Engineer: This site mixes greasy side chains, small hydroxyls and charges across strands and loops. How does a helical minibinder cover the nonpolar parts while giving the polar groups partners? The target is a DUF6318 domain-containing protein from Arthrobacter.

Target sequence: MPKDASLKSQQGLEAFIPYWFETVSYAYETGDLEKIKSITSPECALCNAVFEDISSWTVEERWIVGGKLQVTKIEDRYVQTTSGGYAPYIFFSQEPLSYYSSGSLEGESDGIAEPTLWIPEVHYRAGAWHMVDLARPEGAKE

Starting binder: GLEEPVRAFRASLEPLEYLYERGMLDEETYRKKVEFHRKAFREQLKEEGYEEKFEEIIRIFEEAR

The predicted pose of the binder on its target:
Amino acid sequence: MPKDASLKSQQGLEAFIPYWFETVSYAYETGDLEKIKSITSPECALCNAVFEDISSWTVEERWIVGGKLQVTKIEDRYVQTTSGGYAPYIFFSQEPLSYYSSGSLEGESDGIAEPTLWIPEVHYRAGAWHMVDLARPEGAKE
Amino acid sequence: GLEEPVRAFRASLEPLEYLYERGMLDEETYRKKVEFHRKAFREQLKEEGYEEKFEEIIRIFEEAR
């Protein structure tokens, strides 16, 4: 992790975001979710769905090629929300993916060719940034 | 005073409005998330001693839309 990504500042947040996406890309390449889960809140339902997709495929003799995520733009004013986190506007793309089993190509995905907007909540907790969701999903949790 | 709570409230609502206007967030979810932040904002005002300003500030936000 870049040293800047540990700073409690706008510079730190904006360094953390590309690092988070690179770490997801690593998880696609290796099937190893330990690092990405350590910087992602268990409350992030969207993140958990991605992790489940990776782990369900990357079992014995299965792997994924491609799917590299790239942050193309960050719009962030570094203003805390009422939940205490930050809501950067993140634009990203994803290279095509190929799903293999025992050396055979089993499936393909075009990825995300055009920059796509995602607005998570990102919190600084215990000396590190963590990717969370944009506000609590249900709004009805009490 | 009031500047920081109001800034935080605006920062919470702007992303929701952005997504809602572009069809990326359905109306029910939008309303629930807005209500969550309104409640959090009111509690923050109460803790700061400004709860009586809540209704006035909410009206200003609604009229600016």

Analyst: Every structure and outcome here is computed rather than measured, with binding changes reflecting how a prediction model rates each variant's interface.

Engineer: Take Ala8→Ser + Leu19→Gln in the binder's first helix. Ala8 rests against the target's Thr82, and Leu19 against its Ile119.

Analyst: This candidate comes out far behind in the prediction. It has no reliable pose, so contacts cannot explain the loss or assign it to either mutation.

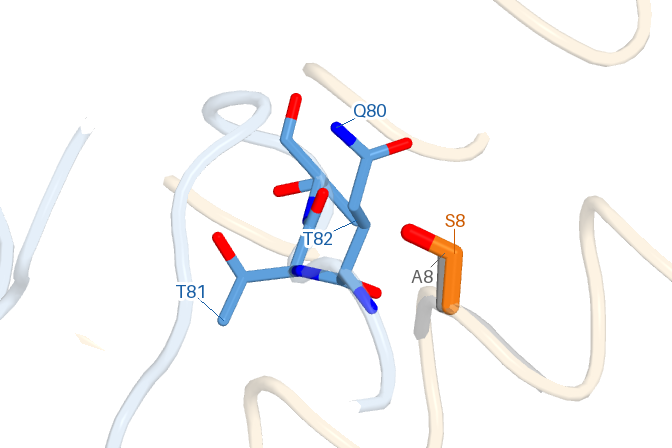
Ala8→Ser beside target Gln80, Thr81 and Thr82, with the old side chain gray, the new one orange and the target blue. Throughout, dashed lines are the polar contacts of just the one model drawn; some don't hold up in repeat predictions, and the text doesn't count them.

Engineer: What about Ala8→Ser + Arg22→His + Ala40→Asn? Ala8 lies on target Thr82, Ala40 grazes it from the second helix, and Arg22 has no lasting contact.

Analyst: The modelled interface improves greatly, making this the baseline. Ser8 hydrogen-bonds to the target's Gln80 backbone, while Asn40 packs against Thr82 and hydrogen-bonds to it. Binder Ser12 also gains contact with Thr81, but His22 has no steady partner. Small polar groups probably suit this loop's backbone and hydroxyls, though no mutation is tested alone.

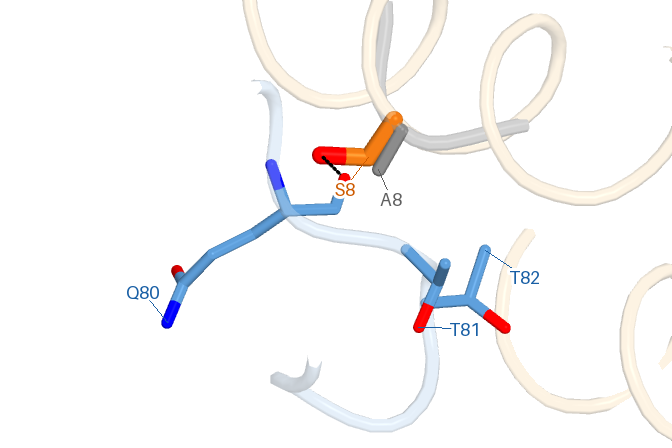
Ala8→Ser with target Gln80, Thr81 and Thr82.

Engineer: How does Phe9→Glu + Pro15→Ile + Lys33→Tyr fare? On the target, Phe9 touches Thr82, Pro15 sits against Tyr89 and Ile119, and Lys33 now hydrogen-bonds to the Arg136 backbone.

Analyst: It underperforms heavily in silico. No dependable pose emerges, and giving up two nonpolar contacts and a flexible hydrogen-bond donor together may be too much.

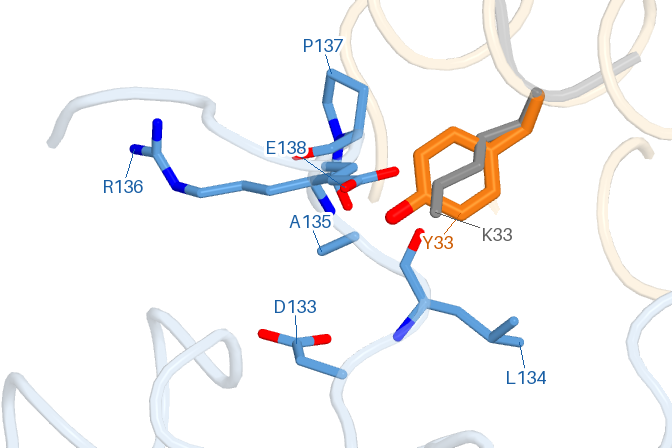
Lys33→Tyr beside the target stretch from Asp133 to Glu138.

Engineer: Consider Lys33→Ser + His37→Ile. Those residues hydrogen-bond to the target's Arg136 backbone and Thr82, respectively.

Analyst: The pair is far inferior by the score, and its placement is uncertain. Serine has little of lysine's reach and isoleucine's side chain cannot hydrogen-bond, so both links are plausibly lost.

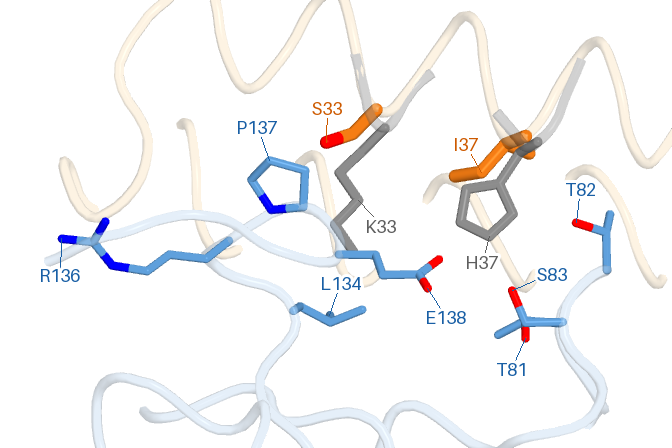
Lys33→Ser + His37→Ile with target residues including Thr82 and Arg136.

Engineer: And Phe9→Tyr + Leu19→Tyr + His37→Tyr? Phe9 and His37 meet target Thr82, while Leu19 covers Ile119.

Analyst: The modelled interface deteriorates sharply, leaving no trustworthy pose. Each tyrosine is larger than the residue it replaces, so crowding is one possible cause.

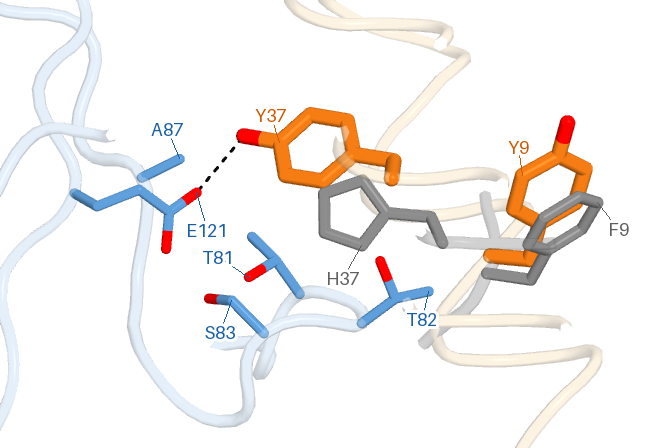
His37→Tyr + Phe9→Tyr near target Thr81, Thr82, Ser83, Ala87 and Glu121.

Engineer: Next is Arg7→Phe + Ser12→Thr + Glu14→Lys. Arg7 leans on target Val79, Ser12 touches Thr81 and bonds to the Thr82 backbone, and Glu14 brushes Arg77 and Tyr89.

Analyst: The prediction puts it far behind, without settling on a pose. Lysine would bring positive charge near Arg77, and threonine's extra methyl might disturb the backbone bond, but neither explanation is isolated.

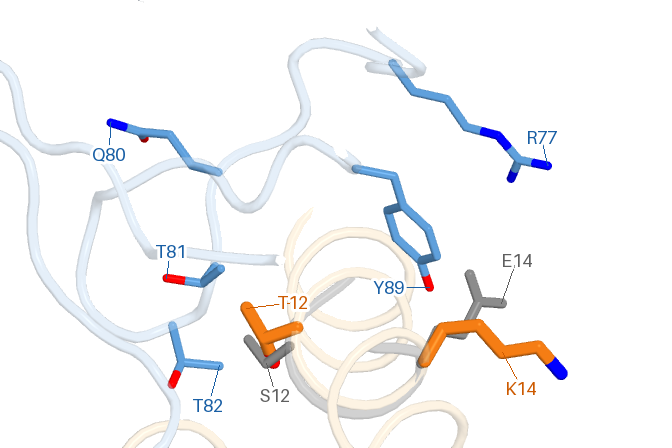
Ser12→Thr + Glu14→Lys with target Arg77, Gln80, Thr81, Thr82 and Tyr89.

Engineer: What happens with Ala11→Val + Leu16→Phe + Asn40→Ser? Ala11 nestles against target Val79, Leu16 skims Leu134, and Asn40 has its bond to Thr82.

Analyst: By the score, the result is greatly inferior. With no credible pose, I can only suggest that valine and phenylalanine need too much room, or that serine falls short of Thr82.

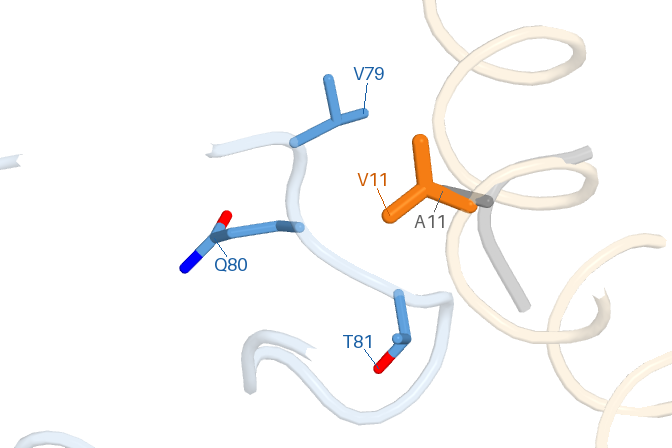
Ala11→Val beside target Val79, Gln80 and Thr81.

Engineer: Take Pro15→Tyr + His37→Leu, replacing the proline against target Tyr89 and Ile119 and the histidine bonded to Thr82.

Analyst: In silico it underperforms by a wide margin, with its position unresolved. Tyrosine may not fit where compact proline does, and leucine removes a polar partner for Thr82.

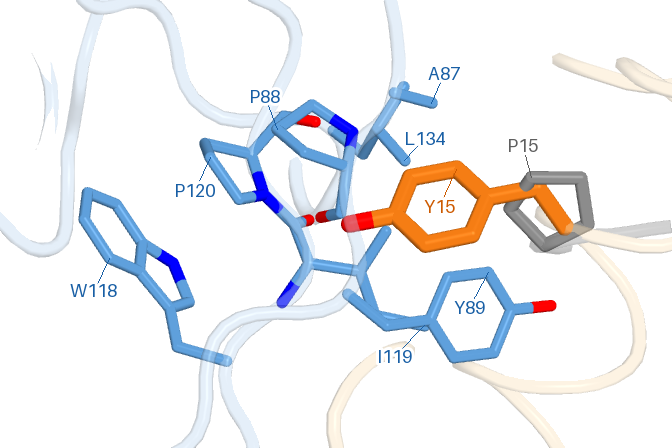
Pro15→Tyr among target residues including Ala87, Tyr89 and Ile119.

Engineer: How about Glu14→Gln + Leu19→Met + Lys33→Arg? Glu14 lightly touches target Arg77 and Tyr89, Leu19 contacts Ile119, and Lys33 bonds to the Arg136 backbone.

Analyst: Conservative as these look, the modelled interface deteriorates severely. There is no firm pose to explain why, although neutralizing Glu14 could weaken an attraction to Arg77.

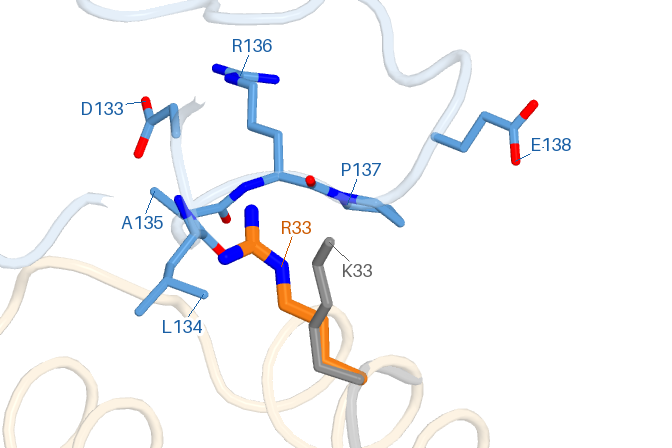
Lys33→Arg alongside target Asp133 through Glu138.

Engineer: Consider Ser8→Ala + Asn40→Ala + Gln44→Leu. Ser8 bonds to the target's Gln80 backbone, Asn40 bonds to Thr82, and Gln44 only grazes Thr82.

Analyst: This comes out far behind in the prediction. All three new residues pack against Thr82, and Ala8 also meets Thr81, but the hydrogen bonds from positions 8 and 40 disappear. Binder Ser12 gains a bond to Thr82 while losing contact with Thr81. I infer that nonpolar packing is a poor substitute for polar pairing on this loop.

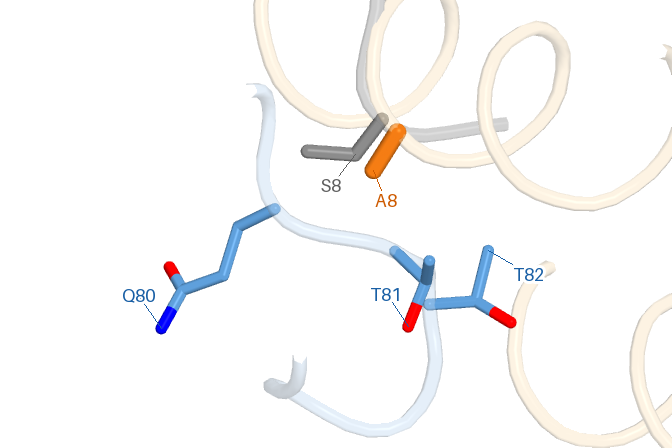
Ser8→Ala with target Gln80, Thr81 and Thr82.

Engineer: And Ser12→Leu + Asn40→His + Phe41→Asn? Ser12 and Asn40 both hydrogen-bond at target Thr82, which Phe41 just reaches.

Analyst: It is much inferior by the score and cannot be placed with confidence. Leucine lacks serine's hydroxyl, and both it and histidine may crowd the loop.

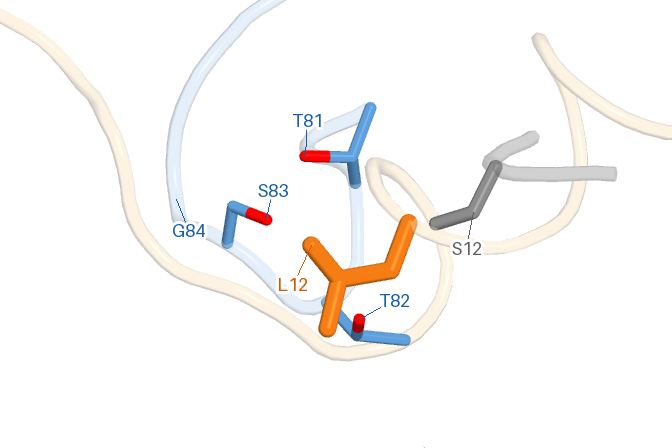
Ser12→Leu beside target Thr81, Thr82, Ser83 and Gly84.

Engineer: What of Phe9→Trp + Glu14→Met + Leu19→Gly? Phe9 rests on target Thr82, Glu14 skirts Arg77 and Tyr89, and Leu19 lies against Ile119.

Analyst: The candidate underperforms badly in silico, with no convincing pose. Glycine leaves no side chain to cover Ile119 and can loosen a helix, though tryptophan's bulk or the lost charge could matter too.

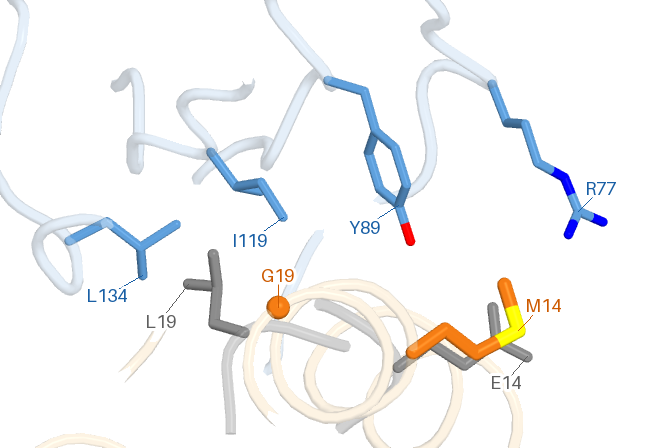
Glu14→Met + Leu19→Gly with target Arg77, Tyr89, Ile119 and Leu134.

Engineer: Take Ser12→Ala + Pro15→Ser + Asn40→Ala. Ser12 and Asn40 hold the target's Thr82 loop, and Pro15 contacts Tyr89 and Ile119.

Analyst: It comes out behind in the prediction, and the binder docks elsewhere. Ser15 meets target Ala49 and Glu52, Ala12 brushes Glu52 and Ser56, and Ala40 brushes Glu60 and Arg62. The replaced residues probably help specify the original site.

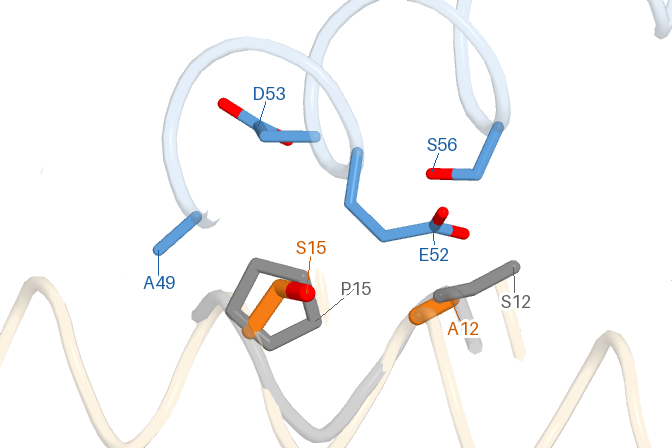
Pro15→Ser + Ser12→Ala with target Ala49, Glu52, Asp53 and Ser56.

Engineer: How does Leu19→Gln + Phe36→Lys fare? Leu19 packs against target Ile119, and Phe36 has only a glancing contact with Ser83.

Analyst: The modelled interface improves, and this becomes the baseline. Gln19 keeps the Ile119 packing and adds a bond to its backbone, while Lys36 still only grazes Ser83. The pose shifts: binder Tyr18 bonds to Glu138 and Met24 settles against Ile119 and Pro137, while Pro15 leaves Ile119 and Tyr18 leaves Tyr89. Glutamine seems to offer both packing and a backbone partner. Yet it also appears in the first candidate, so any benefit probably depends on the accompanying mutations.

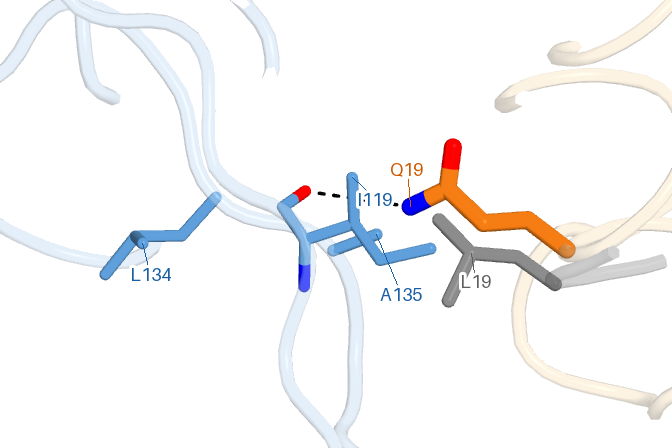
Leu19→Gln with target Ile119, Leu134 and Ala135.

Engineer: Consider Val6→Ile + Met24→Gln + Asn40→Leu. Val6 has no steady contact, Met24 spans target Leu117, Ile119, Pro137 and Glu138, and Asn40 now bonds to Thr82 and Ser83.

Analyst: The score rates it far inferior. Gln24 bonds to the Leu117 backbone but keeps only the Pro137 packing, Leu40 touches Thr82 and Ser83 without bonding, and Ile6 stays clear. Binder Ser8 also loses its bonds to the Thr81 and Thr82 backbones, and Leu25 leaves Ala135. The likely trouble is an amide on a greasy patch together with a hydrocarbon against hydroxyls.

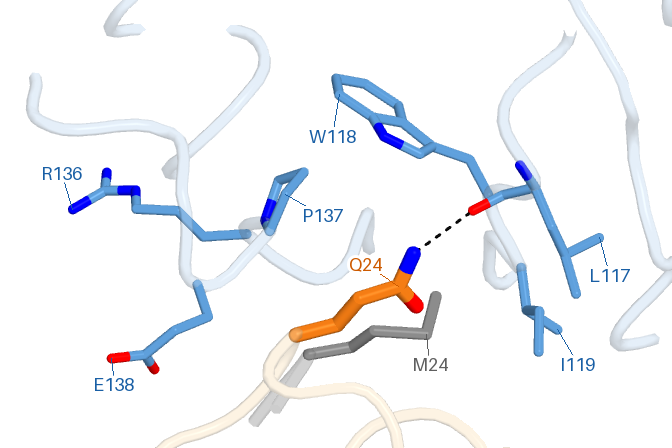
Met24→Gln among target residues including Leu117, Ile119, Pro137 and Glu138.

Engineer: And Arg7→Glu + Lys32→Arg? Arg7 lies along target Val79, while Lys32 has no regular partner.

Analyst: The prediction is about level, so the baseline stays. Glu7 only skims Val79 and Arg32 remains unengaged, suggesting that this packing contributes little.

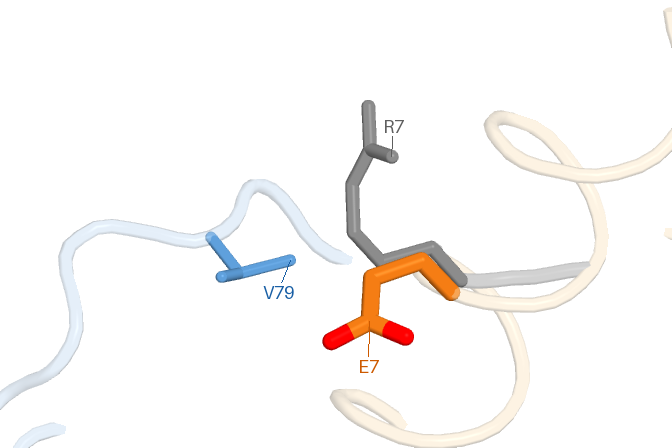
Arg7→Glu beside target Val79.

Engineer: Which design is best overall?

Analyst: The one carrying Ala8→Ser + Leu19→Gln + Arg22→His + Phe36→Lys + Ala40→Asn. It far outperforms the start in silico, with a confidently predicted interface.

Final sequence: GLEEPVRSFRASLEPLEYQYEHGMLDEETYRKKVEKHRKNFREQLKEEGYEEKFEEIIRIFEEAR

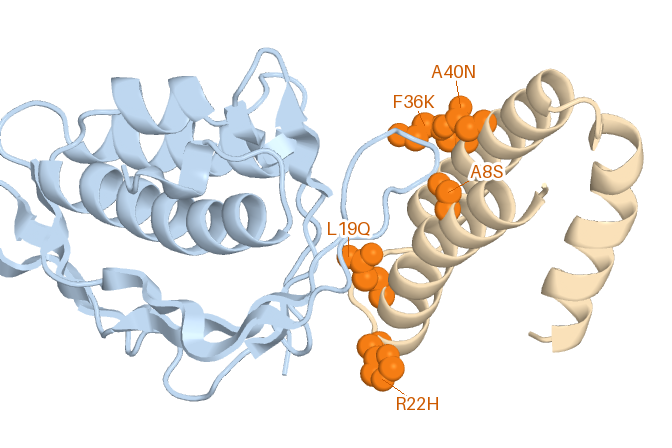
The final complex, with the target pale blue, the binder pale orange and side chains that differ from the start as orange spheres.

Engineer: So what does this target want from a binder?

Analyst: The predictions favor modestly sized polar partners for the target's loop from Gln80 to Ser83: binder Ser8 and Ser12 for its backbone, and His37 and Asn40 for hydrogen bonds around Thr82, with Phe9 packing alongside. They favor compact Ala11 against Val79, and Pro15 against Ala87 and Tyr89. Around target Leu117, Ile119 and Pro137, binder Tyr18 and Met24 supply nonpolar cover, while Gln19 bonds to the Ile119 backbone and Tyr18 to Glu138. Binder Glu14 and Lys33 form salt bridges with target Arg77 and Asp133.

The predictions disfavor replacing the loop's polar partners with hydrocarbons, adding bulk at close contacts and giving up Met24's packing. Because every candidate combines mutations, these position-by-position preferences remain inferences.